Student: A phenylalanine sits on a loop of the target, right beside an arginine. The protein is 2,4-dihydroxyhept-2-ene-1,7-dioic acid aldolase from Alphaproteobacteria, and the design is an 87-residue minibinder.

Target sequence: MTLTANVPTTQGGRYLQQLCKHWGHKFETAFDAEQGVVALPIGAIRLAAGADVLAVTIEPNEDADVERFKQVVAEHLDRFAFREAPLQLDWG

Starting binder: SKKIKEKAEKARKILKKIDKVMLNYLANEEVEKNKNFKKLYEEFKDIYEEFEGEEKEEFIEIMLDFLEEKGDDGALSAFSLVIKKLQ

Predicted starting complex, target first:
Amino acid sequence: MTLTANVPTTQGGRYLQQLCKHWGHKFETAFDAEQGVVALPIGAIRLAAGADVLAVTIEPNEDADVERFKQVVAEHLDRFAFREAPLQLDWG
Amino acid sequence: SKKIKEKAEKARKILKKIDKVMLNYLANEEVEKNKNFKKLYEEFKDIYEEFEGEEKEEFIEIMLDFLEEKGDDGALSAFSLVIKKLQ
């Protein structure tokens, strides 16, 4: 069960690196300039950065609060995207 | 502006401590309930409130540029949370 939000931004690569480096202090993380994966206690998150979009995919664990997971993602992206926050996350 | 720059490193040091607290929690509301966060938030707020009106907006811009130049992503993360709470 996965959900994806496509975030319109030209800064997606920067946010991806910032987020993955930050979470890498506590969680298993793998990333490069364009893709990142983080294993959170509440589920997996994958980021893919294009020129004009940051695609964020979450795979909540079976017992996870999905709306809380969405909020955690939005809060953390907004932390790095100070100049254009709040980011518009349309989950689908 | 010169006053803001003189306070910038002190503010960054507080933000780095806030970041360390933030690393222990996933949600903003959990961070905001932590007593160490509350103490450090008040220390940062004391600096922020030394500025008035347009100076607060200038402080924000100078801090963003300063943190980006330093590459201090942890302090930037903390700054974003703290400024959102102050506004």
């Amino acid at each position: 069960m996965t959900l994806t939000a496509n975030v319109p931004t030209t800064q997606g690569g920067r946010y991806l690196q910032q987020l993955c480096k930050h979470w890498g202090h506590k969680f298993e993380t793998a990333f490069d300039a364009e893709q990142g994966v983080v294993a959170l206690p509440i589920g997996a998150i994958r980021l893919a950065a294009g020129a004009d979009v940051l695609a964020v995919t979450i795979e909540p664990n079976e017992d996870a609060d999905v709306e809380r997971f969405k909020q955690v993602v939005a809060e953390h992206l907004d932390r790095f995207a100070f100049r254009e926050a709040p980011l518009q996350l349309d989950w689908g | 502006s010169k006053k803001i720059k003189e306070k910038a490193e002190k503010a960054r040091k507080i933000l780095k401590k806030i970041d360390k607290v933030m690393l222990n929690y996933l949600a903003n509301e959990e961070v905001e309930k932590n007593k160490n966060f509350k103490k450090l938030y008040e220390e940062f707020k004391d600096i922020y409130e030394e500025f008035e009106g347009e100076e607060k907006e200038e402080f924000i811009e100078i801090m963003l540029d300063f943190l980006e130049e330093k590459g201090d992503d942890g302090a930037l993360s903390a700054f974003s949370l703290v400024i959102k709470k102050l506004q």

How do they meet?

Tutor: Every structure and every change in binding here comes from computation, not measurement. That loop pair is the target's Phe82 and Arg83. The binder's Ile60, Leu64, Phe79 and Ile83 gather around the ring, while its Glu61, Asp65 and Glu68 form salt bridges with the arginine. On a target helix, Arg79 meets the binder's Met22, Asn28, Ser77 and Ser80. Further along, binder Leu26 rests against the target's Phe27, Ile42 and Val72.

Student: Each trial makes substitutions in the parent, the best binder so far. Suppose I say N28D/S80N would impair recognition of the target. True?

Tutor: True, recognition is predicted to suffer. Asn28 hydrogen-bonds to the target's Arg79. Aspartate turns that into a salt bridge, but also puts negative charge beside target Glu75. Asn80 keeps serine's hydrogen bond to the Arg79 backbone and reaches target Phe82, which loses the binder's Phe79 and Ile83. Either repulsion or disturbed packing could be responsible.

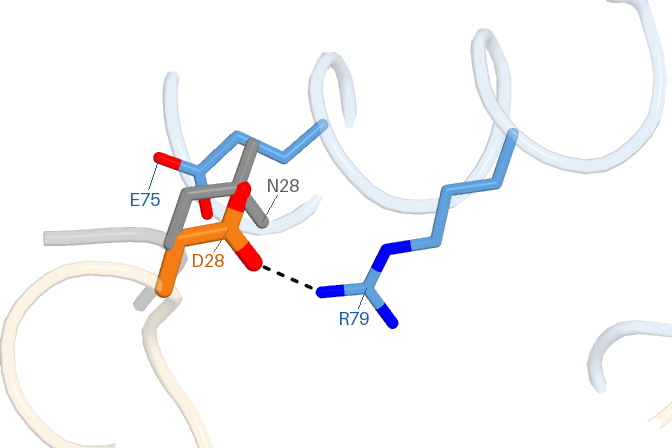
N28D beside target Glu75 and Arg79, with the old side chain gray, the new one orange and target residues blue. These views use one predicted model apiece and draw its polar contacts as dashes; the discussion ignores those that don't recur across predictions.

Student: Is the L26I/N28K variant worth pursuing for binding?

Tutor: No, it is predicted to bind worse. In the binder's loop, Ile26 keeps target Phe27 but loses Ile42 and Val72, perhaps because it branches closer to the backbone than leucine. Lys28 gives up the hydrogen bonds to target Glu75 and Arg79. Both losses may matter.

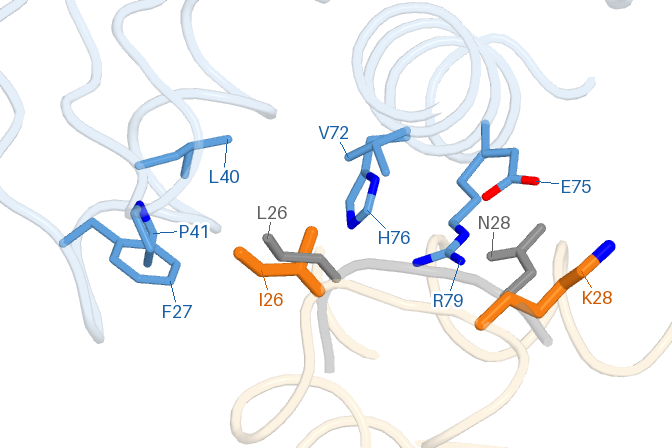
L26I/N28K with target Phe27, Leu40, Pro41, Val72, Glu75, His76 and Arg79.

Student: Does N28T/D46K bind the target more tightly than the parent?

Tutor: Yes, it is modelled as tighter and becomes the parent. In helix 2, Thr28 hydrogen-bonds to target Glu75 and Arg79, the same partners asparagine has. Binder Leu23 gains contact with target His25, and binder Leu26 with target Trp23. Position 46, in helix 3, has no lasting target contact either way, so threonine is the likelier contributor, though the trial doesn't separate them.

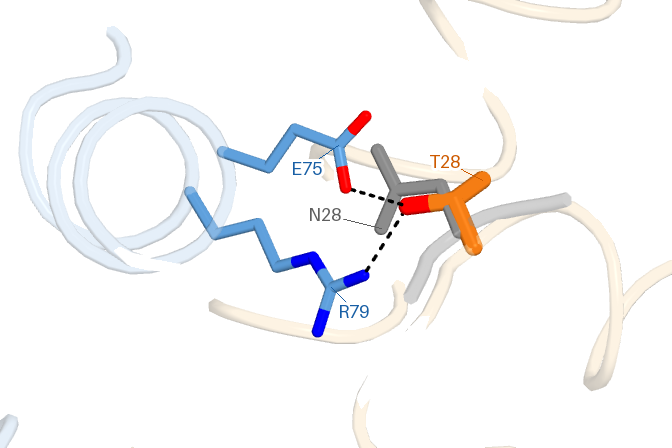
N28T with target Glu75 and Arg79.

Student: E50K would impair recognition. True?

Tutor: Not true; predicted recognition stays steady, and the parent is kept. Neither glutamate nor lysine engages the target from this spot in helix 3, which probably explains why reversing the charge matters so little.

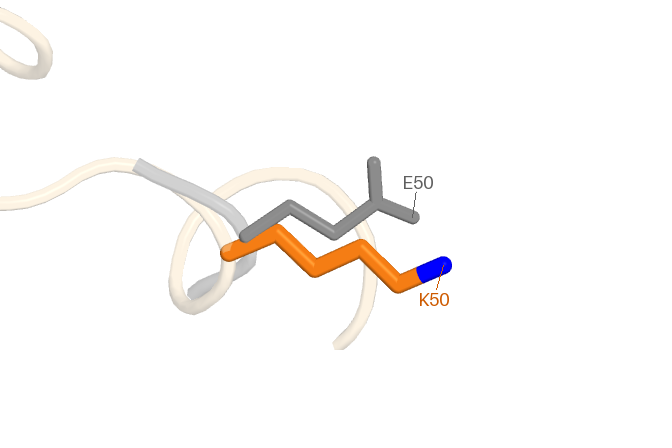
E50K, with no target residue near enough to draw.

Student: Is S77E worth pursuing?

Tutor: No, computed binding is worse. Ser77, in helix 5, lies against target Phe80. Glutamate keeps that contact and adds a hydrogen bond to target His22 and a salt bridge with Arg79. Those gains don't explain the result, but stripping water from a carboxylate in a confined space may cost more than they repay.

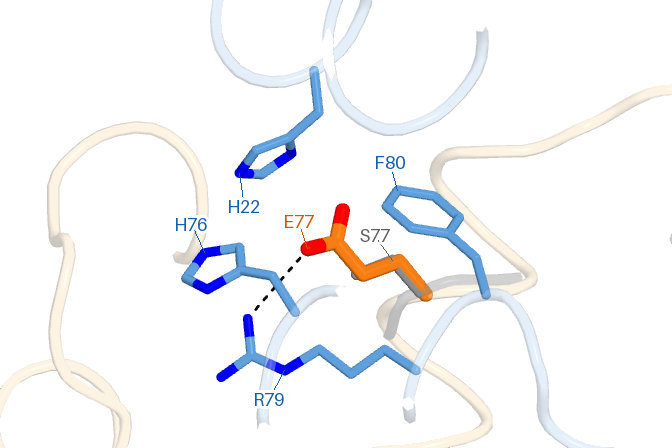
S77E among target His22, His76, Arg79 and Phe80.

Student: Does L26P/D65S bind more tightly than the parent?

Tutor: No; predicted binding is far weaker. Leu26 nestles against the target's Trp23, Phe27 and Val72, whereas proline only grazes its Glu75 and His76. In helix 4, Ser65 loses aspartate's salt bridge with target Arg83. A hydrophobic anchor and a charge pair disappear together, so their shares of the loss are unknown.

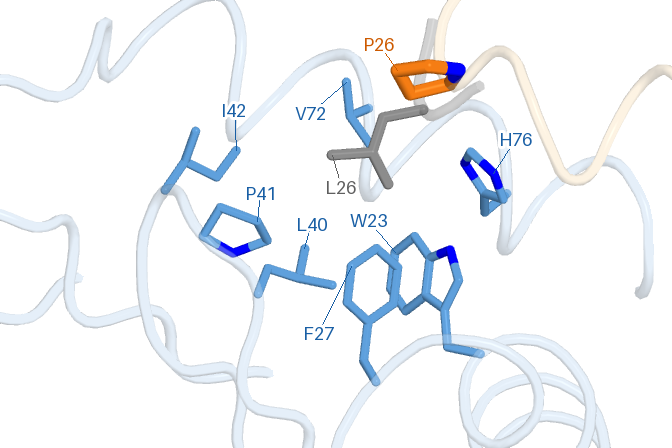
L26P with target Trp23, Phe27, Leu40, Pro41, Ile42, Val72 and His76.

Student: Is it true that L81F/I83Y would impair recognition?

Tutor: It is, according to the prediction. Both sit in helix 5. Phe81 leans on target Arg79, which leucine hardly reaches, and Tyr83 meets target Phe82 as isoleucine does. The contacts offer no clear cause, though the larger rings may fit less comfortably.

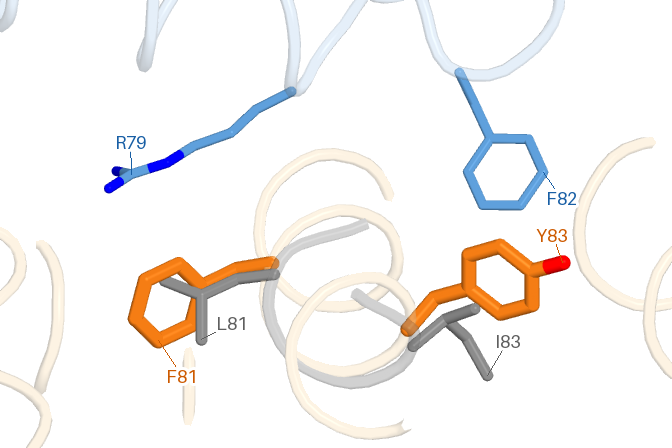
L81F/I83Y with target Arg79 and Phe82.

Student: Would E29R be worth pursuing for binding?

Tutor: No, it is expected to bind worse. Glu29, in helix 2, forms a salt bridge with target Arg68, although it also lies near target Glu75. Arginine replaces that bridge with two neighbouring positive charges, a plausible reason for the decline.

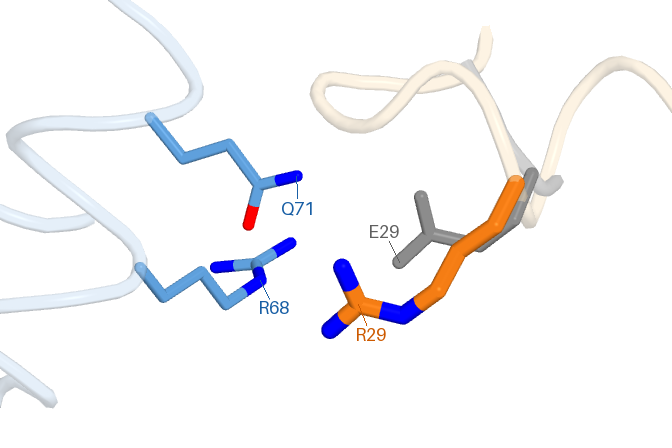
E29R near target Arg68 and Gln71.

Student: Does T28R hold the target more tightly than the parent?

Tutor: No; modelled binding is weaker. Threonine hydrogen-bonds to both Glu75 and Arg79 of the target. Arginine makes a salt bridge with Glu75 but loses Arg79. A short, neutral, polar side chain seems better suited to serving two oppositely charged partners, which also fits the trials containing aspartate and lysine here.

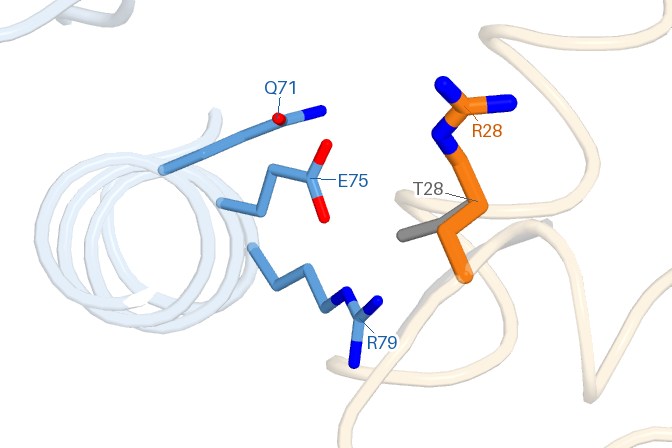
T28R with target Gln71, Glu75 and Arg79.

Student: N24D would impair recognition. True?

Tutor: Not true; recognition is predicted to hold steady, and the parent stays. Asn24, in helix 1, only brushes target Lys26, while aspartate forms a salt bridge with it. Competition from water may leave that pair with little net value.

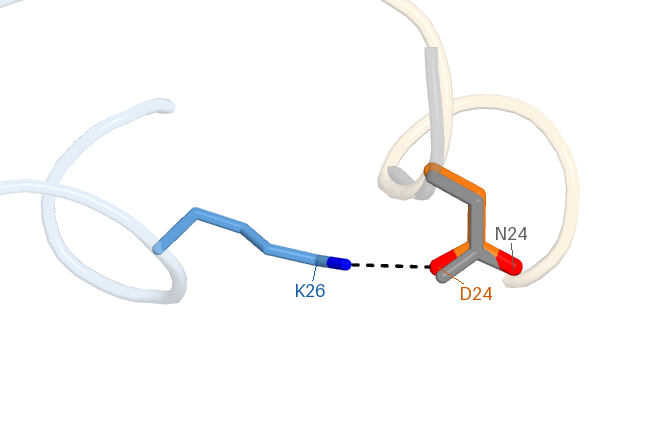
N24D beside target Lys26.

Student: Is the E68P variant worth taking further?

Tutor: No, its predicted binding is far worse. Glu68 loses its salt bridge with target Arg83, and proline makes no lasting contact in return. Proline also lacks the backbone hydrogen that a helix needs, so it may distort helix 4. That would fit the loss of packing elsewhere, on the target's Trp23, His25 and Phe82.

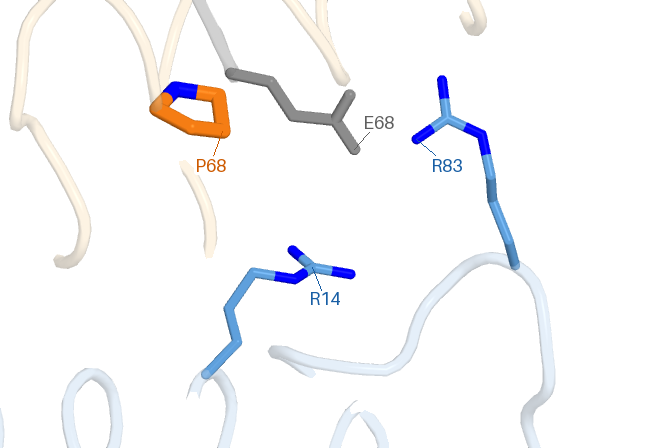
E68P with target Arg14 and Arg83.

Student: Does S80Y bind more tightly than the parent?

Tutor: No; computed binding is weaker. From helix 5, Ser80 hydrogen-bonds to the backbone of target Arg79. Tyrosine spreads across the target's Asp78, Arg79, Phe82 and Ala85 but forfeits that bond. Covering more surface apparently doesn't make up for a small, well-placed hydroxyl.

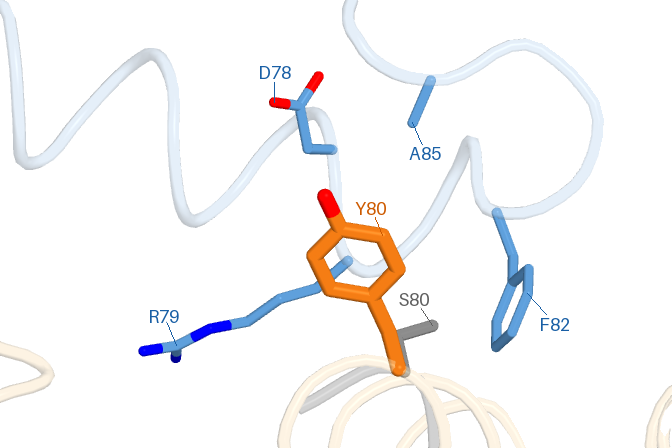
S80Y with target Asp78, Arg79, Phe82 and Ala85.

Student: Suppose I claim D73N would impair recognition. True?

Tutor: Not true; it is predicted to stay about level, so the parent is unchanged. Asp73, in helix 5, hydrogen-bonds to target Gln18, and asparagine touches that residue without the bond. Other contacts shift too, but neither the bond nor the charge appears essential.

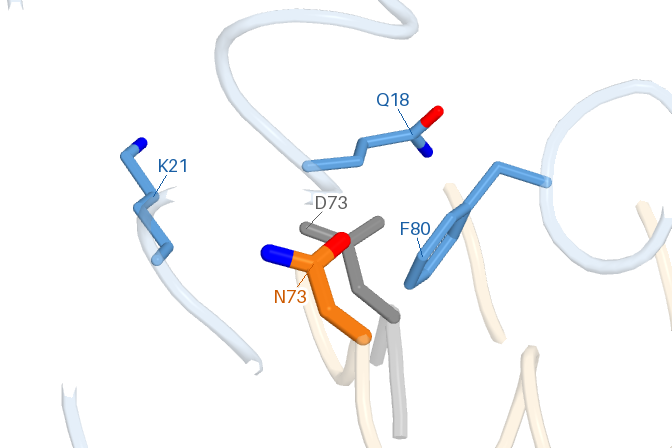
D73N near target Gln18, Lys21 and Phe80.

Student: Is L76Q/S77Y worth pursuing?

Tutor: No, it is modelled as binding far worse. In helix 5, Leu76 scarcely meets the target, whereas glutamine hydrogen-bonds to the backbone of target Phe80. Tyr77 reaches beyond serine's Phe80 contact, touching target His22 and hydrogen-bonding to His76 and Arg79. Meanwhile, binder Phe79 loses target Phe82. Crowding at position 77 would fit S77E as well, but Gln76 may share the blame.

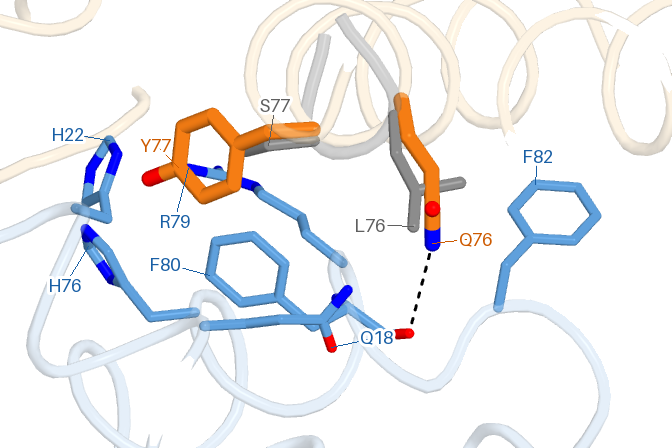
L76Q/S77Y with target Gln18, His22, His76, Arg79, Phe80 and Phe82.

Student: Compared with the parent, does S80E bind more tightly?

Tutor: No; it is predicted to be far weaker. Glutamate lies against the target's Asp78, Arg79 and Phe82 without serine's backbone hydrogen bond. It also brings negative charge toward Asp78, which might explain why it fares worse than tyrosine.

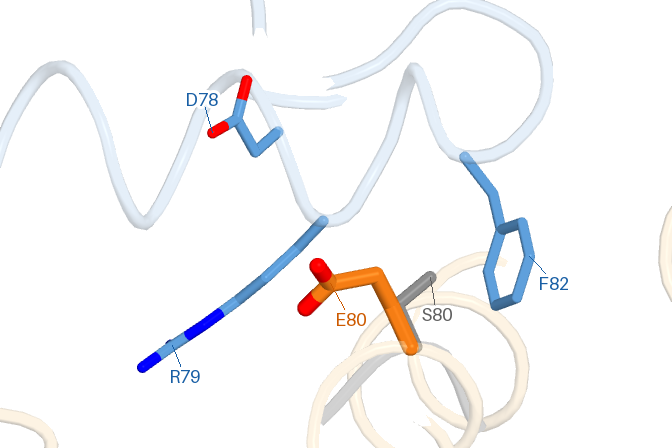
S80E with target Asp78, Arg79 and Phe82.

Student: D73L would impair recognition. True?

Tutor: Not true; predicted recognition improves, and this becomes the parent. Leucine gives up the hydrogen bond to target Gln18 but packs against Gln18, Lys21 and Phe80. Binder Asp19 gains a hydrogen bond to target His22, while binder Leu23 and Leu26 shed some contacts. Since removing the charge with asparagine changes little, the gain probably comes from nonpolar contact with the phenyl ring and the lysine's carbon chain.

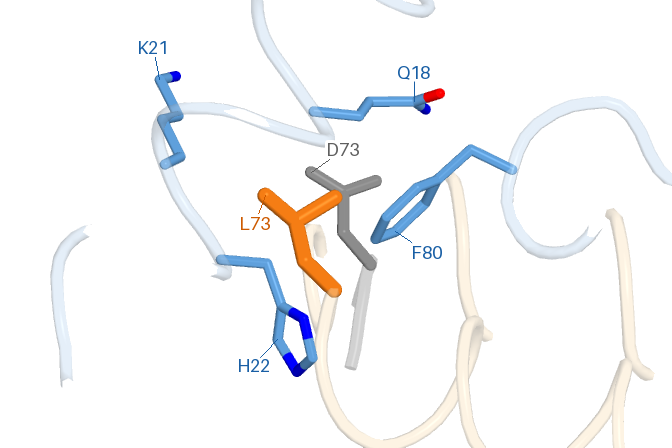
D73L with target Gln18, Lys21, His22 and Phe80.

Student: Is A27Y worth pursuing for binding?

Tutor: Yes, it is predicted to bind better, and it is carried forward. Ala27, in the loop beside Leu26, barely reaches the target's Arg68 and Glu75. Tyrosine rests on target Arg68 and Val72, probably extending the neighbouring hydrophobic patch into space that alanine leaves empty.

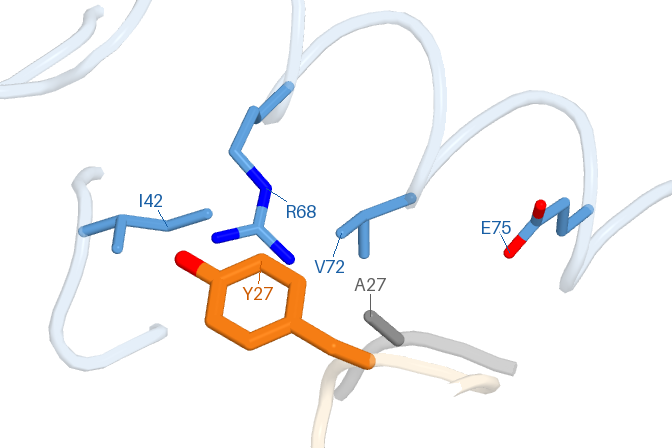
A27Y with target Ile42, Arg68, Val72 and Glu75.

Student: Does E52S bind more tightly than this parent?

Tutor: No, computed binding is essentially unchanged, and the substitution isn't kept. This loop position has no persistent contact with the target as either glutamate or serine.

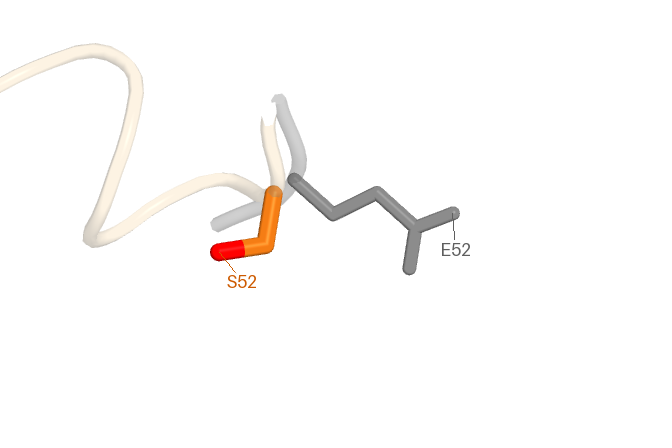
E52S, with no target residue within drawing range.

Student: S80G would impair recognition. True?

Tutor: True, the prediction is poorer. Glycine loses serine's hydrogen bond to target Arg79 and only skims Arg79 and Phe82. Taken with the larger replacements, this suggests that small size alone is not enough and the hydroxyl matters too.

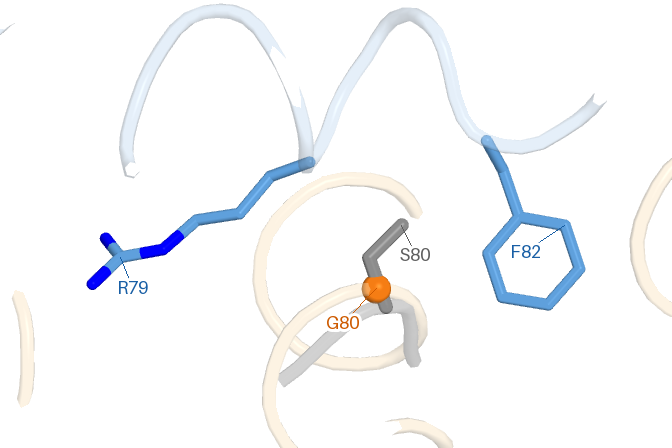
S80G beside target Arg79 and Phe82.

Student: Which design comes out best overall?

Tutor: The one carrying A27Y/N28T/D46K/D73L. It is predicted to bind far better than the starting design, and its interface is modelled with confidence.

Final binder: SKKIKEKAEKARKILKKIDKVMLNYLYTEEVEKNKNFKKLYEEFKKIYEEFEGEEKEEFIEIMLDFLEEKGDLGALSAFSLVIKKLQ

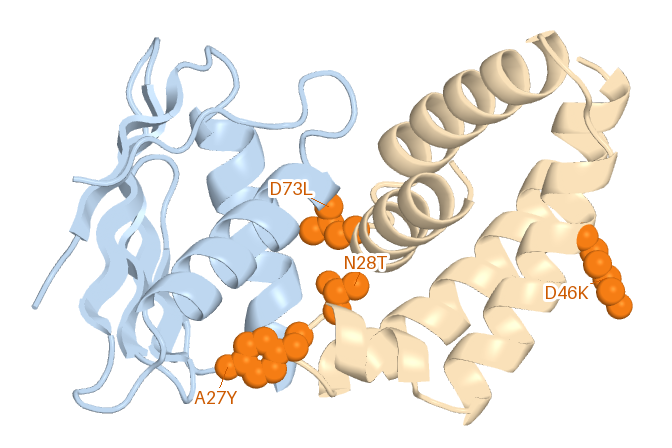
The final complex, with the target pale blue, the binder pale orange and side chains that differ from the start as orange spheres.

Student: So what does this target want from a binder?

Tutor: The predictions favor hydrophobic cover in three places. Binder Leu26 sits among the target's Phe27, Leu40, Pro41, Ile42 and Val72, with binder Tyr27 extending the patch to target Arg68. Binder Leu73 meets target Gln18, Lys21 and Phe80. The binder's Ile60, Leu64 and Ile83 surround target Phe82.

Around target Arg79, they favor small, neutral side chains: threonine at binder position 28, linking it with target Glu75, serine at 80 for its backbone, and serine at 77 against neighbouring Phe80. Acidic residues suit the target's other arginines here, with binder Glu29 facing Arg68 and binder Glu61 and Asp65 facing Arg83.

They disfavor charge at binder position 28, arginine at 29, bulky or acidic residues at 77 and 80, glycine at 80 and proline at 68. Replacing Leu26, or putting aromatic rings at 81 and 83, also looks unhelpful, though that evidence comes only from paired substitutions. Extra hydrogen bonds and salt bridges don't reliably improve predicted binding, and the clearest gains come from adding packing while keeping those small polar residues in place.